Client: How does a binder grip a site where acidic side chains sit among glycine-rich loops, with only scattered hydrophobic groups? The target is the phosphoserine phosphatase RsbX from Sandaracinus amylolyticus.

Target sequence: MSERLGSDARASGSIARFEIAGQARALRGVERCGDAWAAMPAGEAGVVLAVADGVGHGDAAHAASTRALALVRTLIAEDAARALTDVIARCHRDALGSVGLALLVLRAGPSGVELCGVGNVEVRSWPARESRGVSYAGTVGYRYRTTRAFTSTLERGDVLALTTDGVRSTFALSRPGASLPAYVESALDAHAREHDDATMVVVRHAED

Starting 66-residue minibinder: YDEIYEKIIRYLKKIGDDELLAFVKFNFRVYLKEDPDANDEEIKRFFRKIFSNESHVSFRLRRILR

A model of the two together, with the target as the first chain:
Amino acid sequence: MSERLGSDARASGSIARFEIAGQARALRGVERCGDAWAAMPAGEAGVVLAVADGVGHGDAAHAASTRALALVRTLIAEDAARALTDVIARCHRDALGSVGLALLVLRAGPSGVELCGVGNVEVRSWPARESRGVSYAGTVGYRYRTTRAFTSTLERGDVLALTTDGVRSTFALSRPGASLPAYVESALDAHAREHDDATMVVVRHAED
Amino acid sequence: YDEIYEKIIRYLKKIGDDELLAFVKFNFRVYLKEDPDANDEEIKRFFRKIFSNESHVSFRLRRILR
């Protein structure tokens, strides 16, 4: 599924055994969203999700986010098993001179999930079984000290949510119903901050 | 907003983090170009977000940004 960055930046679908729904909302009164997200195949059985949060809002933030996600797609298409720390490092070098961005990249497959992030993109899981890892401090395209990838299991029926800091910390990931897009929309309606771009991406490991 | 910016710049010069100083100057200029009528609270939110990942400077800057 291609990432979408229009005035209606919502999409959903399945890649391999993973159901995905995402939505990005621009700050009210601003045409271009400074956040962006993407989902892409990673080999025959895997998926990569990426969420970017450009510094500021408007055109410059939008450009930083969309450029980074385009590079993620290229890098994963070249090598579906590419180290996520390398994806982050490549995006960092490419984003030098821009306003900068927070970026989290997550890869899910038969053996579980791996994530790597810099900045304020968060990951939550249902059930809250184990720590999935953390994003490291810093800003892609400016500076960060270190990253590492975190690996964990992802059982059938497990759900992950990736959120930018425009989603209030009061959001707690619960078991979604049949419709992931409806879940994401309802969660953003309830928990998106009034004064920031806000993005949520939910992925569910299909039960059957 | 001029007062908030000047306090931040003064602090960054005092601690000697020239890279962060340059980054802040660049990003604030871009921010004002995108939102020339931003009010004090919007500007504070902008800076709070920039500094959220700069752990060693967050204490003093948090006081400035309330």

Consultant: Glycine-rich loops offer mostly backbone, and burying charges is costly without partners. The binder meets this surface mainly with its second and third helices. All structures and effects on binding here are computed, not measured. Each variant builds on the incumbent, the best design so far.

Client: Binder E19 and E54 form salt bridges with target R143, and binder N27 hydrogen-bonds to target V99's backbone. Do E19I, N27M and E54D make association less stable?

Consultant: Yes, far less stable in the prediction, with no reliable placement of the binder. Removing one acid, shortening another and losing an amide could each contribute.

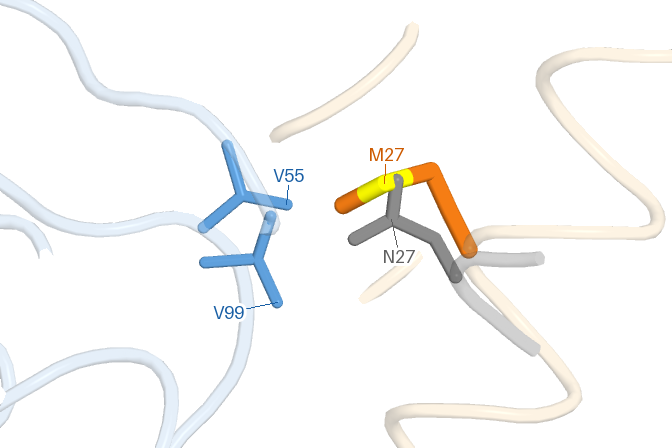
N27M near target V55 and V99, with the old side chain gray, the new one orange and target residues blue. Each close-up shows one of several predicted models, with close polar atoms joined by dashes; only those that persist from model to model count as bonds in the text.

Client: On the third helix, F46 rests on target G56, K49 pairs with target D53, D165 and D196, and N53 hydrogen-bonds to target N120. How does F46L, K49L, N53Y stack up against the incumbent?

Consultant: Behind it in predicted binding. Binder Y53 keeps the bond and spreads over neighboring loops, while L46 makes little contact. L49 lies against target V55 but cannot neutralize the aspartates, a plausible cost.

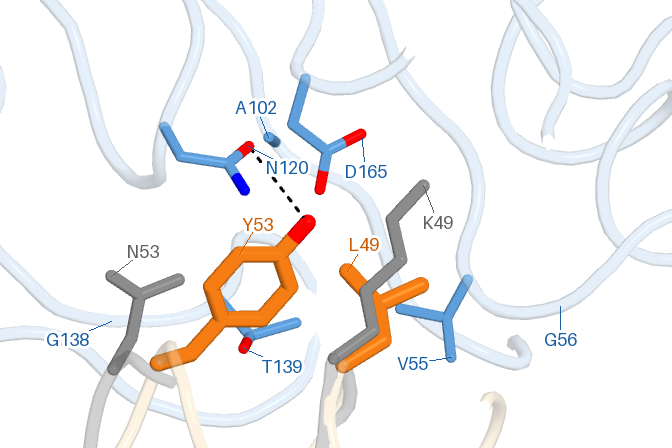
N53Y and K49L with target V55, N120, G138 and D165.

Client: Binder D35 grazes target H57, S52 hydrogen-bonds to target N120, and S55 has no lasting contact. What is the effect of D35N, S52K and S55P?

Consultant: Positive, as modelled, so this becomes the incumbent. Binder N35 hydrogen-bonds to target H57's backbone, K52 lies against target N120, and P55 meets target A137. The added positive charge may suit this acidic site, but no substitution can take sole credit.

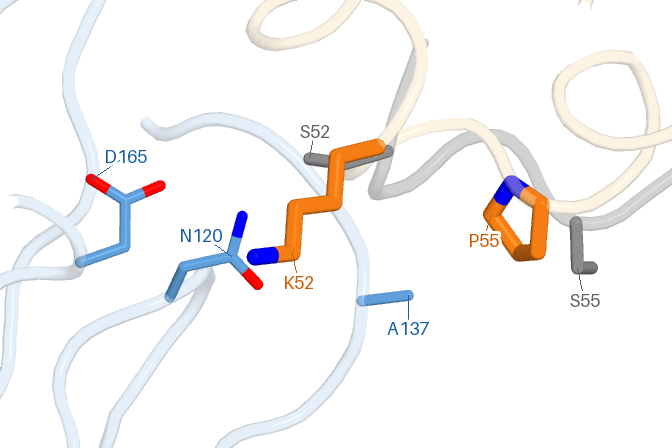
S52K and S55P with target N120, A137 and D165.

Client: Does F46L alone, replacing the ring against target G56, destabilize the association?

Consultant: No, predicted association becomes more stable, and the incumbent now includes it. The leucine only brushes target V55 and G56, but binder Y31 gains contact with target G56 and H57, and binder E34 with target A60. A smaller side chain may let the second helix settle closer.

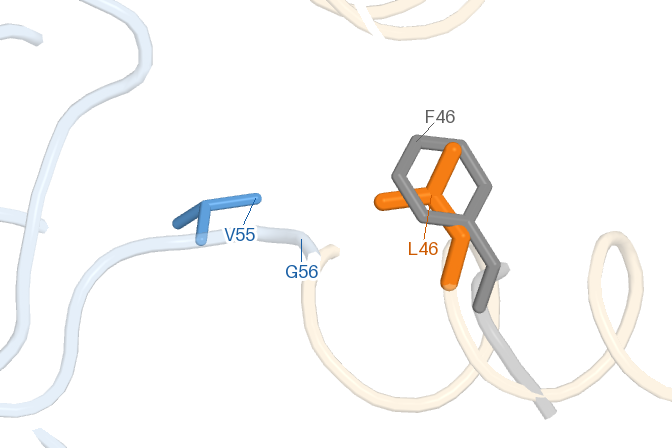
F46L with target V55 and G56.

Client: Binder I8 and A22 have no regular target contact, while Y31 covers target G56 and H57. Where does I8V, A22K, Y31H stand?

Consultant: Roughly level in predicted binding, so the incumbent stays. Binder V8 and K22 remain off the interface, and H31 keeps only target H57, apparently enough here.

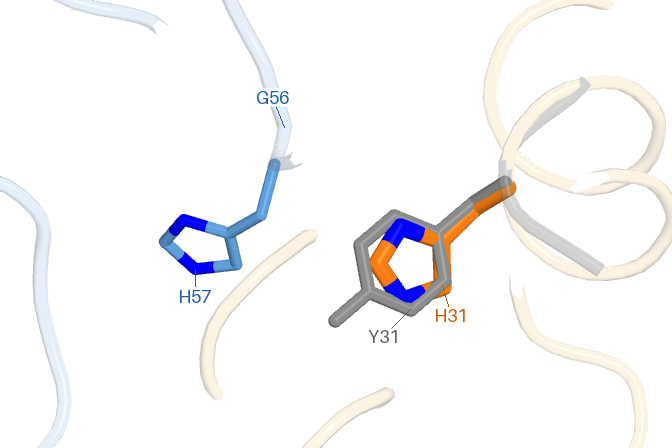
Y31H with target G56 and H57.

Client: In the incumbent, E19 touches target Y142 and R143, I50 sits on target V55, and E54 pairs with target R143. Your word for E19D, I50V and E54H?

Consultant: Negative, by prediction. The shortened D19 and V50 hardly reach their partners. Binder H54 hydrogen-bonds to target T139 but gives up the salt bridge, and binder K52 loses the one it has in the incumbent with target D165. New contacts seemingly fail to repay these losses.

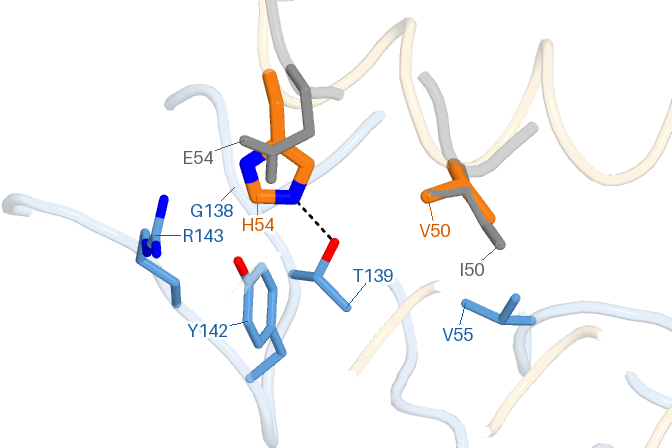
E54H and I50V with target V55, T139, Y142 and R143.

Client: F59, in the binder's fourth helix, makes no sustained target contact. Does F59P make the complex less stable?

Consultant: No, computed stability is about the same, and the incumbent stands. Proline can disrupt a helix, but this position stays off the interface, which probably explains the tolerance.

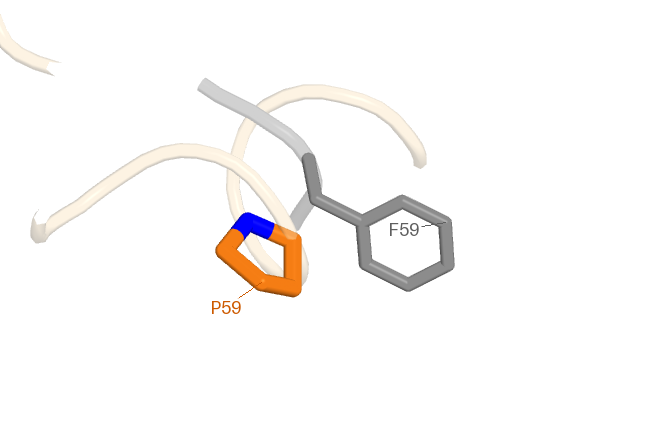
F59P, with no target residue close enough to draw.

Client: Binder I50 touches target V55, while L61 and R63 lie off the interface. How does I50V, L61I, R63K compare?

Consultant: It trails in predicted binding. Valine again falls short of target V55, and binder R45 and N53 lose hydrogen bonds to target H195 and N120. I50V is the likeliest cause, since the other positions still make no steady contact, though it is not isolated.

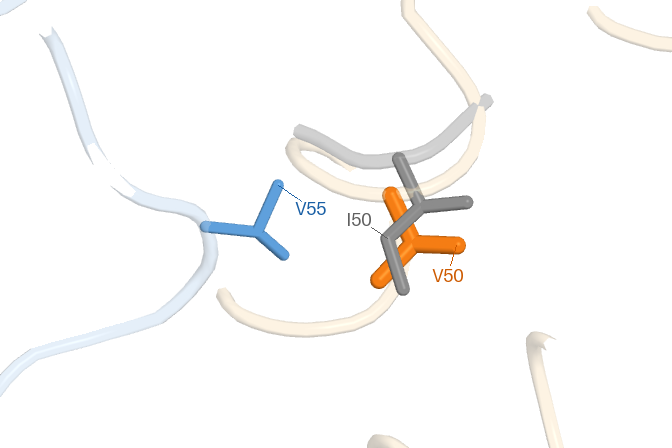
I50V with target V55.

Client: Binder F23 nestles against target V99 and Y142. What is the effect of F23Q?

Consultant: Strongly negative for predicted binding. Glutamine keeps target Y142 but loses V99. A polar amide is probably a poor replacement for a broad ring spanning hydrophobic groups.

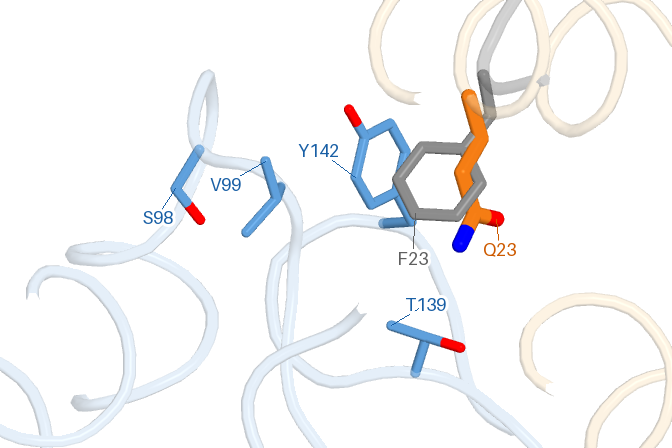
F23Q with target S98, V99, T139 and Y142.

Client: Does E54Y, replacing a binder glutamate paired with target R143, weaken the association?

Consultant: Yes, the modelled association is less stable. Tyrosine leans on target Y142, but the salt bridge goes, as does binder N53's hydrogen bond to target N120. Aromatic contact apparently cannot replace a well-placed carboxylate.

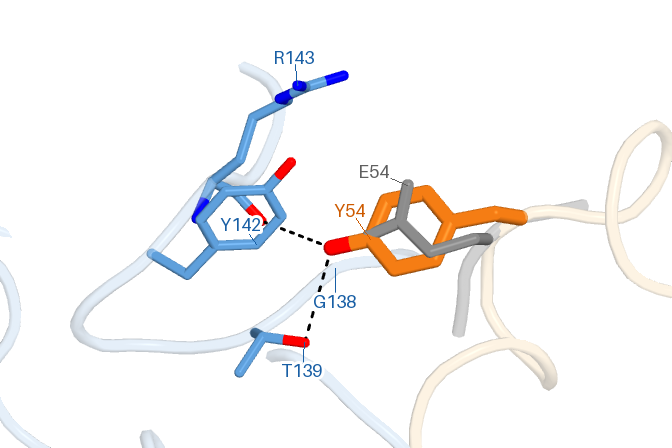
E54Y with target G138, T139, Y142 and R143.

Client: Returning to the binder's ring on target V99 and Y142, how does F23L rank?

Consultant: Far behind the incumbent, as computed. Leucine, like glutamine, keeps only target Y142. Hydrophobicity alone thus seems insufficient, and phenylalanine's reach and flat shape probably matter.

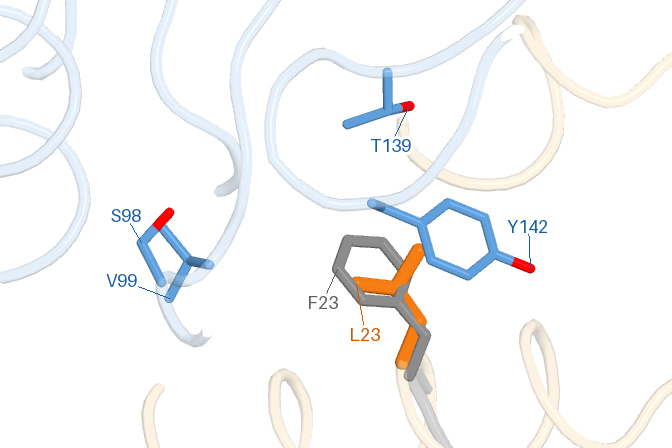
F23L with target S98, V99, T139 and Y142.

Client: Binder F26 covers target S98 and V99, Y31 meets target G56 and H57, and E54 pairs with target R143. What about F26I, Y31H and E54Q?

Consultant: The predicted effect is strongly negative. Binder I26 merely skims target S98, H31 retains target H57, and Q54 touches target Y142 without a salt bridge. Since Y31H appears in a level variant, suspicion falls on the other substitutions.

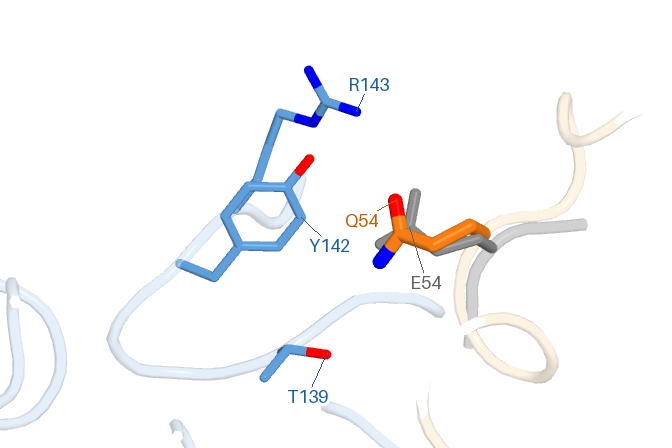
E54Q with target T139, Y142 and R143.

Client: Binder F23 spans target V99 and Y142, Y31 touches target G56 and H57, and E34 hydrogen-bonds to the backbone of target D59 and A60. Do F23I, Y31T and E34Y reduce stability?

Consultant: Yes, greatly in the prediction, and the binder docks differently. I23 moves to target A137, G138 and Y144, Y34 meets target G56, and T31 loses steady contact. Changing several anchors together probably unseats the second helix.

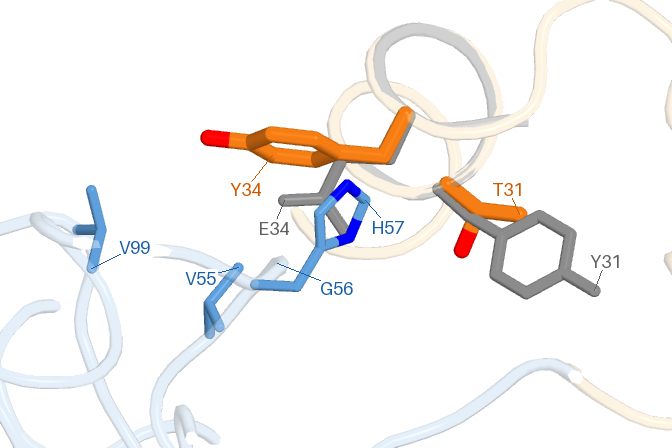
E34Y and Y31T with target V55, G56, H57 and V99, the old binder overlaid on the new pose.

Client: Binder V30 touches target V99, N53 hydrogen-bonds to target N120 and G138, and E54 pairs with target R143. How does V30F, N53H, E54V stack up?

Consultant: Far behind in predicted binding, with no dependable pose from which to read contacts. Crowding near target V99 and the lost carboxylate are both possible causes.

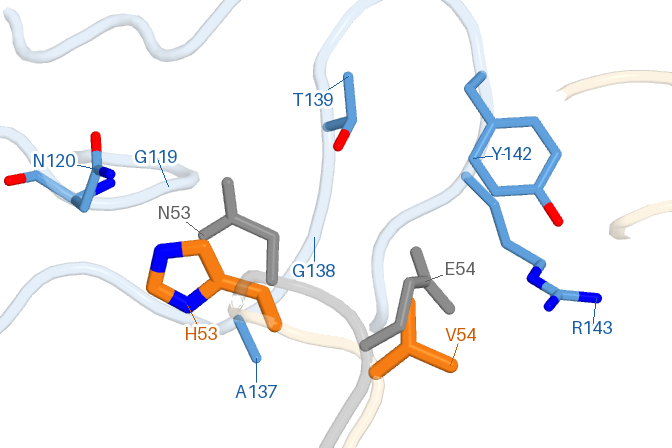
N53H and E54V with target N120, G138, Y142 and R143.

Client: Binder V30 rests on target V99, N35 bonds to target H57's backbone, and K49 pairs with the target's aspartate cluster. V30M, N35E and K49F?

Consultant: Negative, as predicted. Binder M30 keeps its contact, E35 loses the hydrogen bond, and F49 lies against target D53 and V55. As with leucine there, covering carboxylates without balancing their charge probably costs something.

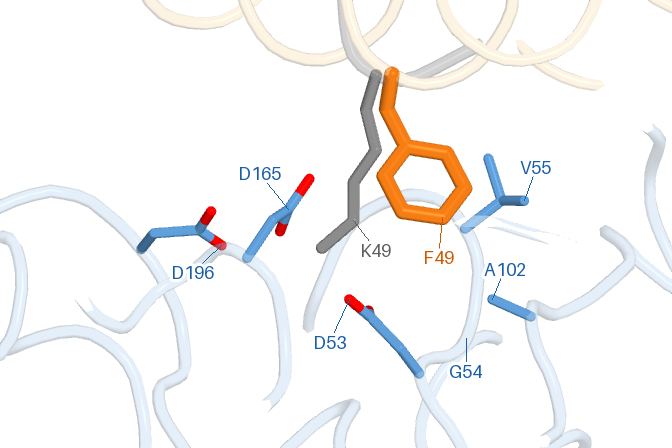
K49F with target D53, V55, D165 and D196.

Client: Which design is best overall?

Consultant: The one carrying D35N, F46L, S52K and S55P. Its modelled interface is confident, and it is predicted to bind better than the start.

Final sequence: YDEIYEKIIRYLKKIGDDELLAFVKFNFRVYLKENPDANDEEIKRLFRKIFKNEPHVSFRLRRILR

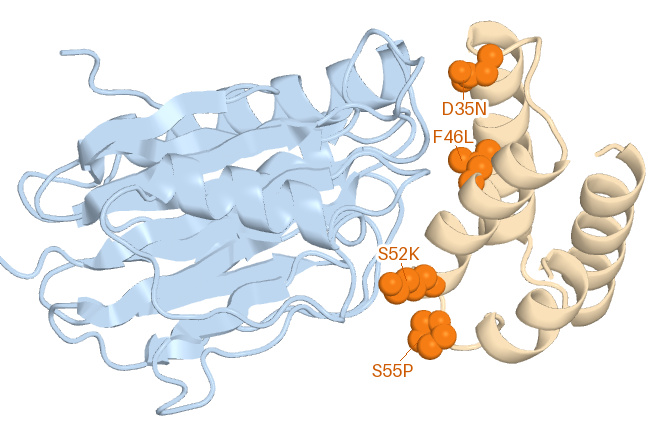
The final complex, with the target pale blue, the binder pale orange and side chains differing from the start as orange spheres.

Client: What does this target want from a binder?

Consultant: The predictions favor hydrophobic contact flanked by matched charges. The clearest evidence supports binder F23 across target V99 and Y142, glutamate at binder 54 facing target R143, and leucine over phenylalanine at binder 46.

Grouped substitutions more tentatively favor binder K49 and K52 toward the target's aspartates, E19 toward target R143, F26 on target V99 and I50 on target V55. Binder N27, E34, N35 and N53 supply hydrogen bonds to the target's backbone, and P55 touches target A137.

The predictions argue against shrinking binder F23, F26 or I50, placing hydrophobic groups on the aspartate cluster, and trading salt bridges for extra surface contact.